# Mutations of a minibinder against a bacterial PaaI family thioesterase

The starting design is a 63-residue minibinder of three helices. It lays its second and third helices against strands and the C-terminal tail of its target, a bacterial PaaI family thioesterase. All structures and binding changes described here are computational predictions, not experimental observations.

Target sequence: MSDQTQTRPALVPLDTVRKISGLALLQGMMAGDYPPPPMAETLDFHLHSVAHGRVVFQGRLAGRFYNPLGTVHGGYSATLLDSAMACAVHSTLAPGEIYTTMEFKVQLVRALTEELGSVLATGSVLHRGRRSATAEANLTSEDGKLFAHGTTTCMIMPITQ

Starting design: SEYERRSAANRARIAELYPRLSPEDQESFRRKYSALSIVAGDNPELIASKDKFMVELAEDELQ

Computed backbone of the complex, before any changes:
Amino acid sequence: MSDQTQTRPALVPLDTVRKISGLALLQGMMAGDYPPPPMAETLDFHLHSVAHGRVVFQGRLAGRFYNPLGTVHGGYSATLLDSAMACAVHSTLAPGEIYTTMEFKVQLVRALTEELGSVLATGSVLHRGRRSATAEANLTSEDGKLFAHGTTTCMIMPITQ
Amino acid sequence: SEYERRSAANRARIAELYPRLSPEDQESFRRKYSALSIVAGDNPELIASKDKFMVELAEDELQ
């Protein structure tokens, strides 16, 4: 019988969400003070830069992310765009606010292969309202060639006292 | 708990407000309620937060 050694990924406690802004949380993730999103480890991407309303992830491409026909699966690209857009929204949160994605849409523009090496997913908030936010993201090579684009709508909710 | 009492009161208020929404607003309400329920999970504080938020959303739509 095989031994299974699964551990739950480290997550950010709700108590921390109450105390600090979303921007400070993301800055702390880059500094190693808080665990990164667990999906980032699985798909080999990380926070590249963080600013209020603008977040960049860098993804390292690999053949294990391929569809059966030898290009990077659209789902990899969609995950990076979703992460960049959601974290851009996250960077606008006050202490005690949480968010969730209601919907996002991705347009794949150009095929990716591992020979490119890496990609950048740049998420930017378009509008931040009281209860919602919209954002967009571009997936590019480091020299700016466009591979995919996304848009999202998120809900923003305060935690009750 | 206190959170559970708040949630019960707000769910009763939702029951009063929801039928007054248009069919389009009811559909929008259901989508948002479902998404926030997923985020809240079993956490009583987040459930209470969600129910309060949904009351406020419905009240704003009816103004």

On binder helix 2, Lys32, Ala35, Leu36 and Val39 cover a largely nonpolar strand surface formed by target Thr100, Met102, Met155 and Met157. On helix 3, Leu46, Ser49 and Phe53 follow the target's last strand and tail, flanked by salt bridges from Glu45 to target Arg18 and from Asp60 to target Arg131. Helix 1 reaches the tail through Tyr3 and Arg6.

Each trial mutates the template, meaning the best binder so far, and is compared with it. The starting design is the first template.

## Trial 1: Asn43Asp and Ser49Asp

Binder Asn43, in a loop, grazes target Leu14, while Ser49 rests against target Met157, Ile159 and Thr160 and hydrogen bonds to the Thr160 backbone. With aspartate at both positions, the design scores far below the template. No reliable binding pose emerges. Burying a charge at the enclosed position 49 could be costly, although this trial does not separate the two mutations.

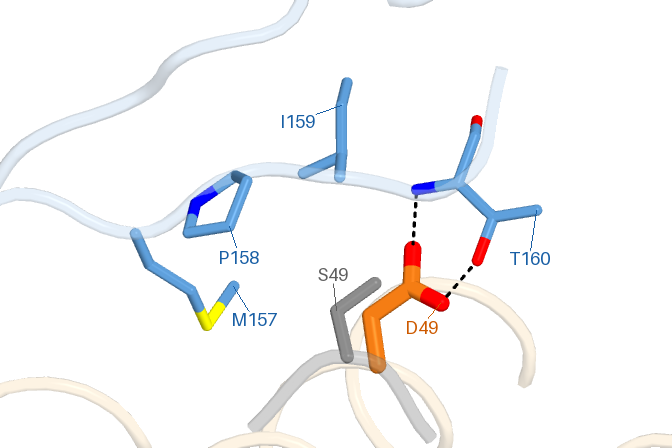
Ser49Asp, with the old side chain in gray, the new one in orange, and target Met157, Pro158, Ile159 and Thr160 in blue. Only one of the repeated predictions is pictured each time, with dashes for its possible hydrogen bonds; only those that persist from model to model count as bonds in the text.

## Trial 2: Ser34Asp

Binder Ser34, on helix 2, makes no lasting contact with the target. Predicted affinity is essentially unchanged by aspartate, and the template is kept. Asp34 also stays clear of the target, which probably explains why its charge is tolerated.

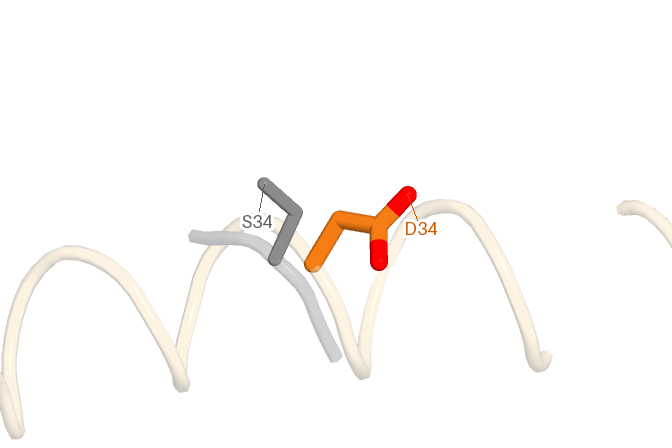
Ser34Asp, with no target residue near enough to be drawn.

## Trial 3: Ser49Thr and Phe53Trp

Two residues of binder helix 3 are enlarged: Ser49, against the target's tail, and Phe53, which lies on target Arg131, Met155 and Met157. Predicted affinity falls. Thr49 hydrogen bonds to the backbone of target Ile159 instead of Thr160, while Trp53 reaches target Arg130 and Pro158 and bonds to the Ile156 backbone. Other contacts rearrange, with binder Lys32 leaving target Met102 and Glu45 leaving target Ile159. The added bulk may shift how the binder sits, outweighing the new contacts.

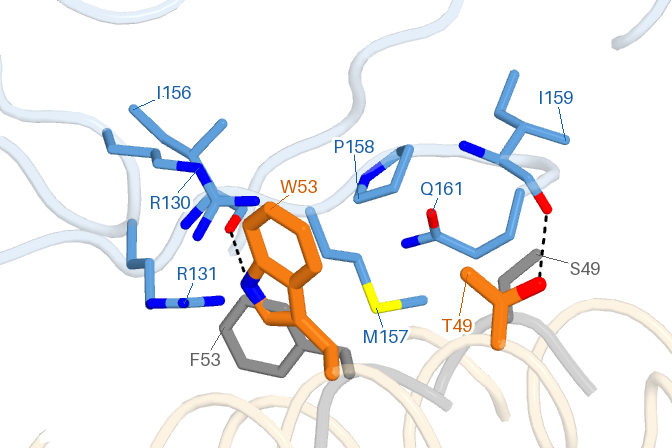
Phe53Trp and Ser49Thr with target Arg130, Arg131, Ile156 to Ile159, and Gln161.

## Trial 4: Arg6Trp and Ala35Ile

Binder Arg6 hydrogen bonds to the backbone of target Gln161, and Ala35 touches target Met102. With larger hydrophobic residues at both sites, the design scores about level with the template and is not carried forward. Trp6 lies against target Thr160 and Gln161, and Ile35 extends to target Met155. The extra packing may only offset what is lost, including the Arg6 hydrogen bond and the contact of binder Phe53 with target Met155.

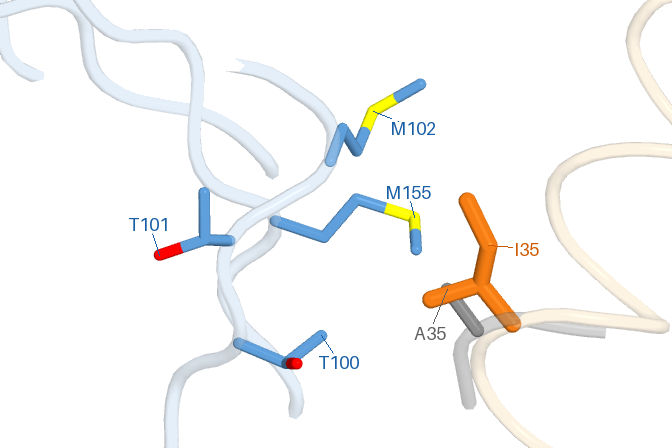
Ala35Ile beside target Thr100, Thr101, Met102 and Met155.

## Trial 5: Asn43Asp and Lys50Met

Both binder residues make only glancing contacts, Asn43 with target Leu14 and Lys50, on helix 3, with target Met157. Predicted affinity holds roughly steady, so the template stays. Met50 settles onto target Met157, while binder Tyr3 and Ala35 lose their contacts. Because Asp43 is tolerated here, Ser49Asp becomes the likelier cause of the drop in trial 1.

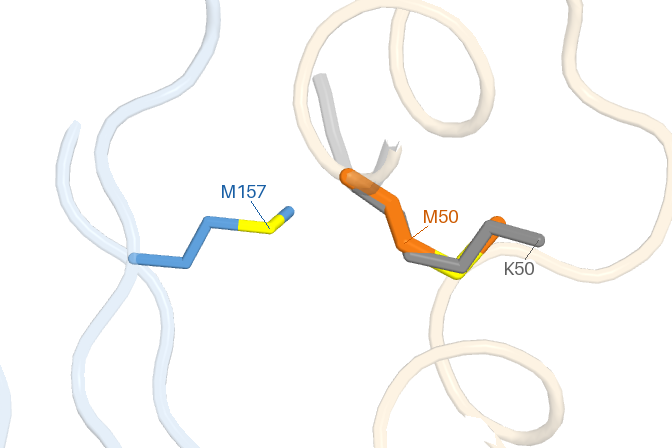
Lys50Met beside target Met157.

## Trial 6: Leu36Tyr and Lys52Arg

Binder Leu36 sits on target Met157 in the middle of the interface, whereas Lys52, on helix 3, just brushes target Thr160. Predicted affinity falls sharply for this pair. The binder can no longer be placed with confidence. Lysine to arginine is a conservative change at the edge, so suspicion rests mainly on the bulky, partly polar tyrosine.

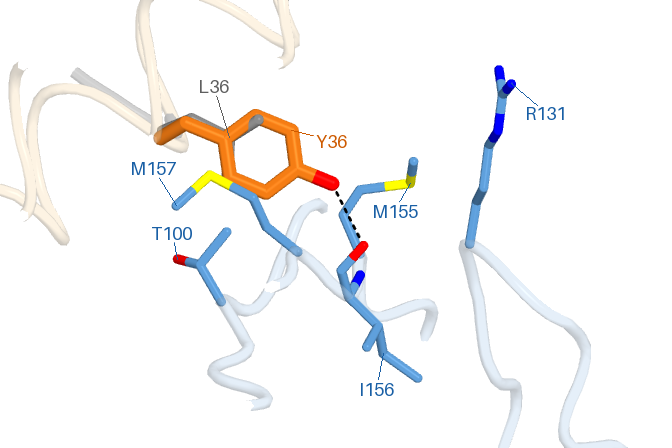
Leu36Tyr among target Thr100, Arg131, Met155, Ile156 and Met157.

## Trial 7: Ser49Thr and Asp60Ala

These mutations add a methyl group to binder Ser49, beside the target's tail, and remove the carboxylate of Asp60, which pairs with target Arg131. The variant scores far below the template. Its pose is uncertain, leaving no contacts to interpret. Crowding at the tail and loss of the salt bridge may both contribute.

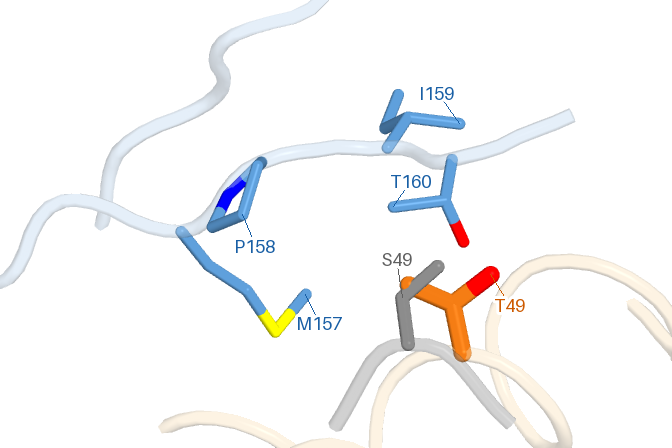
Ser49Thr with target Met157, Pro158, Ile159 and Thr160.

## Trial 8: Lys32Gln and Leu46Gln

Binder Lys32 lies across target Met102 and Met155, and Leu46 touches target Leu14 and Ile159. When both become glutamine, predicted affinity falls steeply. No dependable complex is predicted. Polar amides are plausibly poor substitutes for leucine and for the long aliphatic stem of lysine on these nonpolar patches, though either mutation could dominate.

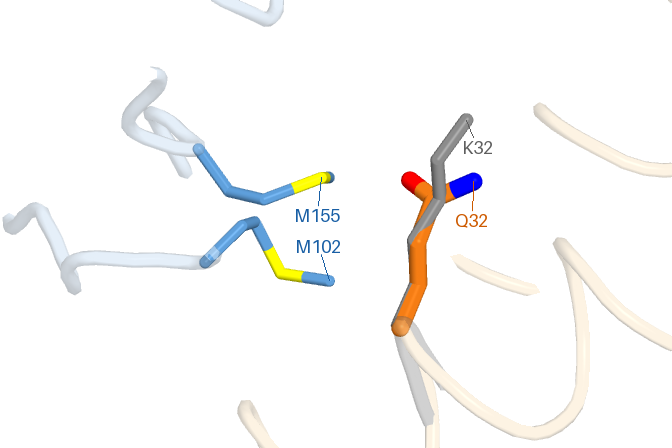
Lys32Gln, laid onto the template's pose, with target Met102 and Met155.

## Trial 9: Leu36Tyr

Binder Leu36, the neighbor of target Met157, now changes to tyrosine alone. This design scores far below the template. It again lacks a convincing pose, so the tyrosine is enough to account for trial 6. The space over the target strand probably fits an aliphatic side chain but not a longer, rigid ring bearing a hydroxyl.

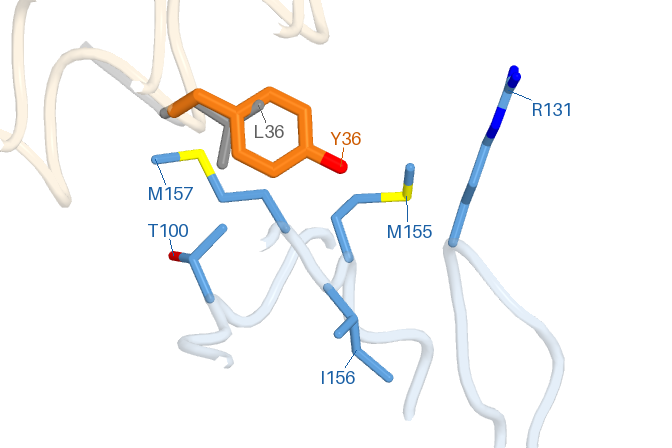
Leu36Tyr with target Thr100, Arg131 and Met155 to Met157.

## Trial 10: Lys52His

Histidine replaces binder Lys52, which only skims target Thr160. There is little change in predicted affinity, and the mutation is not retained. His52 makes fuller contact with target Thr160 as binder Tyr3 loses it, suggesting that one peripheral contact is traded for another.

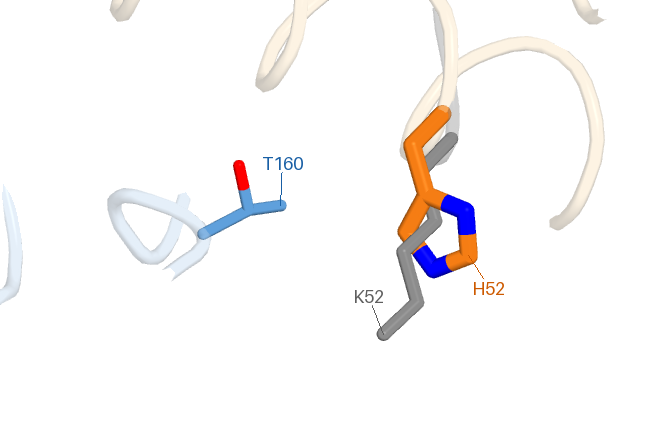
Lys52His beside target Thr160.

## Trial 11: Lys32Arg and Ser49Asn

Binder Lys32, on target Met102 and Met155, keeps its charge as arginine, while Ser49, bonded to the target Thr160 backbone, becomes an amide. A large fall in predicted affinity follows. The binder finds no well-defined position. Asparagine may be too large to sit against the tail, but the arginine could also contribute.

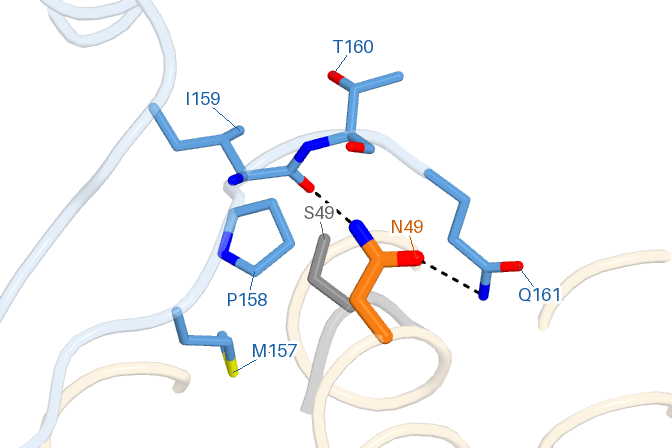
Ser49Asn with target Met157 to Gln161.

## Trial 12: Arg6Leu and Ser49Asn

Both binder residues hydrogen bond to the backbone of the target's tail, Arg6 at Gln161 and Ser49 at Thr160. The double mutant scores far below the template. Its placement is unreliable, and the similar result in trial 11 points toward the shared mutation, Ser49Asn.

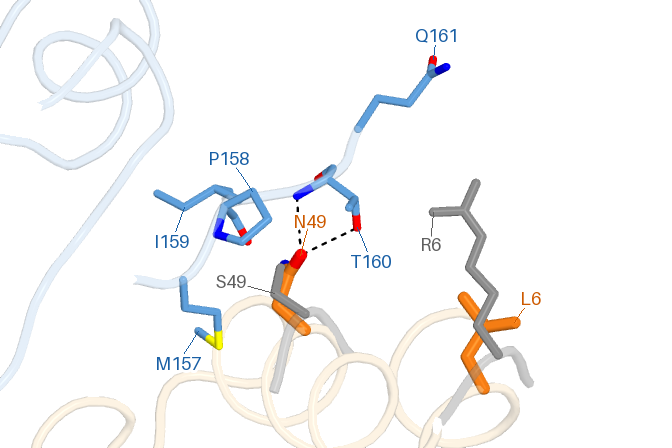
Ser49Asn and Arg6Leu with target Met157 to Gln161.

## Trial 13: Ser49Asn

Binder Ser49, enclosed by target Met157, Ile159 and Thr160, is the only residue changed. Predicted affinity falls sharply. With no credible pose here either, asparagine alone suffices to explain trials 11 and 12. Aspartate, threonine and asparagine are all larger than serine, and every design carrying one scores below the template. The site probably needs a small side chain that can hydrogen bond at close range.

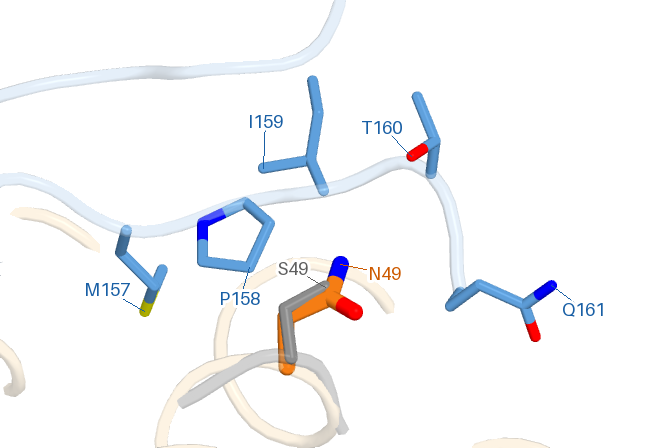
Ser49Asn beside target Met157, Pro158, Ile159, Thr160 and Gln161.

## Trial 14: Val39Leu and Lys50Met

Binder Val39 contacts target Thr100, and Lys50 lies at the fringe of target Met157. The variant scores above the template and replaces it, carrying both mutations forward. Leu39 spans target Ile98 and Thr100, and Met50 rests on target Met157, which likely buries more nonpolar surface. Lys50Met brings no gain alongside Asn43Asp in trial 5, hinting that the leucine matters, but neither mutation is tested alone.

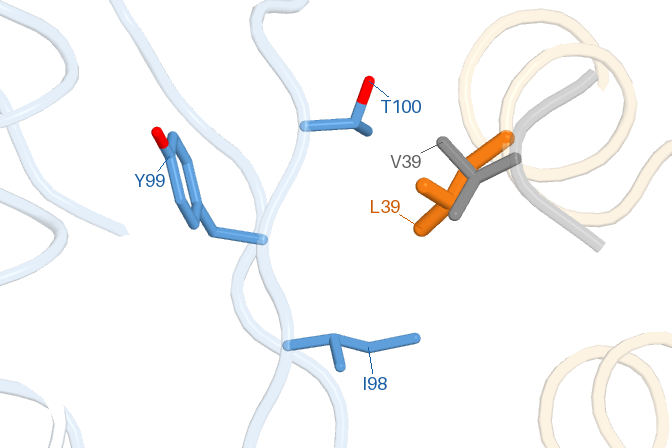
Val39Leu with target Ile98, Tyr99 and Thr100.

## Trial 15: Lys32Trp

Tryptophan replaces binder Lys32, which bridges target Met102 and Met155. The result scores below the new template. Trp32 keeps target Met155 but trades Met102 for Arg131. Binder Phe53 also loses target Met155, and Arg6 loses its hydrogen bond to the tail. The rigid ring may disturb neighboring packing that a slender, flexible chain leaves intact.

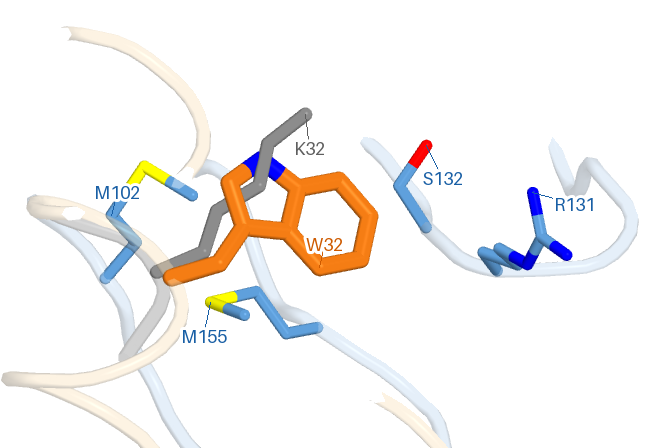
Lys32Trp among target Met102, Arg131, Ser132 and Met155.

## Trial 16: Lys52Ala and Phe53Gln

Binder Lys52 has marginal contact with target Thr160, and Phe53 covers target Arg131, Met155 and Met157. Predicted affinity rises, and both mutations join the template. Gln53 stays against target Arg131 and Met157 while hydrogen bonding to Arg131 and the Ile156 backbone. Ala52 meets target Gln161, and binder Leu39 spreads onto target Tyr99 and Met157, although Tyr3 and Arg6 release the tail.

Glutamine may satisfy an exposed backbone group on the strand while alanine makes room for the tail; their shares are unresolved. Trp53 also bonds to target Ile156 in trial 3, so that bond alone does not guarantee a gain.

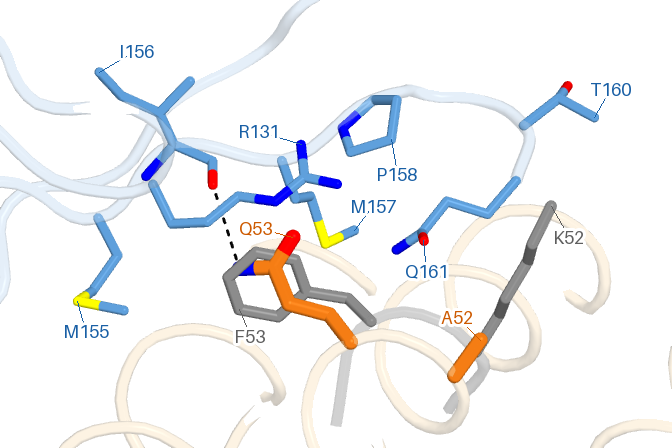
Phe53Gln and Lys52Ala with target Arg131, Met155 to Pro158, Thr160 and Gln161.

## Trial 17: Ile38Gln

Binder Ile38, on helix 2, has no persistent contact with the target. With glutamine there, the design scores above the template, and the mutation is kept. Gln38 makes no stable contact either. Target Arg131 regains its salt bridge with binder Asp60, which had lapsed in the template, and loses its hydrogen bond with binder Gln53. These indirect changes do not clearly explain the gain.

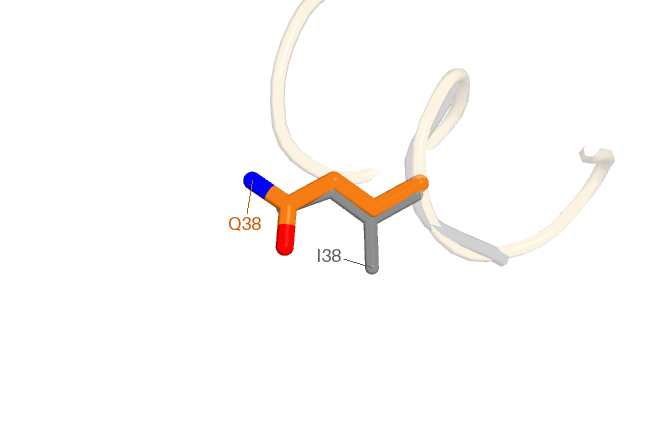
Ile38Gln, with no target residue close enough to be shown.

## The final design

The best design comes from trial 17 and scores far above the starting design. It carries Ile38Gln, Val39Leu, Lys50Met, Lys52Ala and Phe53Gln, and its interface is predicted with confidence.

Final design: SEYERRSAANRARIAELYPRLSPEDQESFRRKYSALSQLAGDNPELIASMDAQMVELAEDELQ

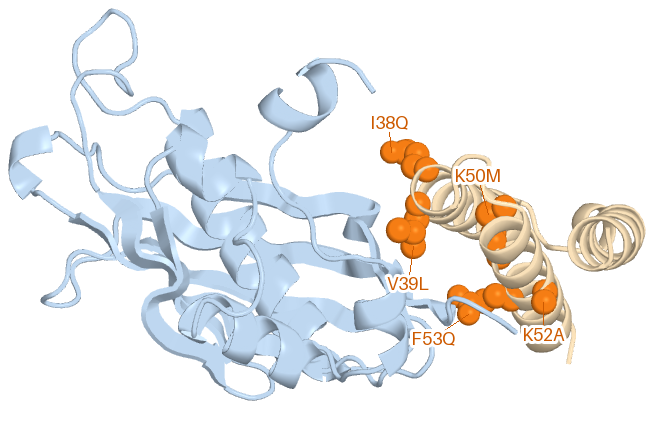
The whole final complex, with the target in pale blue, the binder in pale orange and the side chains that differ from the start as orange spheres.

## What the predictions favor

The predictions favor a nonaromatic, hydrophobic core over the target's strands. Binder Leu36, Leu39, Leu46 and Met50 converge on target Met157, with Leu39 and Leu46 also covering target Ile98. Beside them, the flexible binder Lys32 lies on target Met155, and Ala35 on target Met102.

Along the last strand and tail, they favor polar side chains that reach the target's backbone. Binder Ser49 bonds to target Pro158 in the final complex, and binder Gln53, introduced together with the small Ala52, bonds to target Ile156. Complementary charges line the rim: binder Glu45 pairs with target Arg18, Glu56 with target Arg130 and Arg131, Asp60 with target Arg131, and Arg31 with target Glu103.

The clearest things to avoid in the binder are asparagine at 49, and probably any enlargement there, tyrosine at 36 and tryptophan at 32. Glutamine at 32 and 46 and alanine at 60 are also suspect, though tested only in double mutants. Added contacts at positions 6 and 35 together bring no predicted benefit, so the fit of the core appears to matter more than extra bulk around it.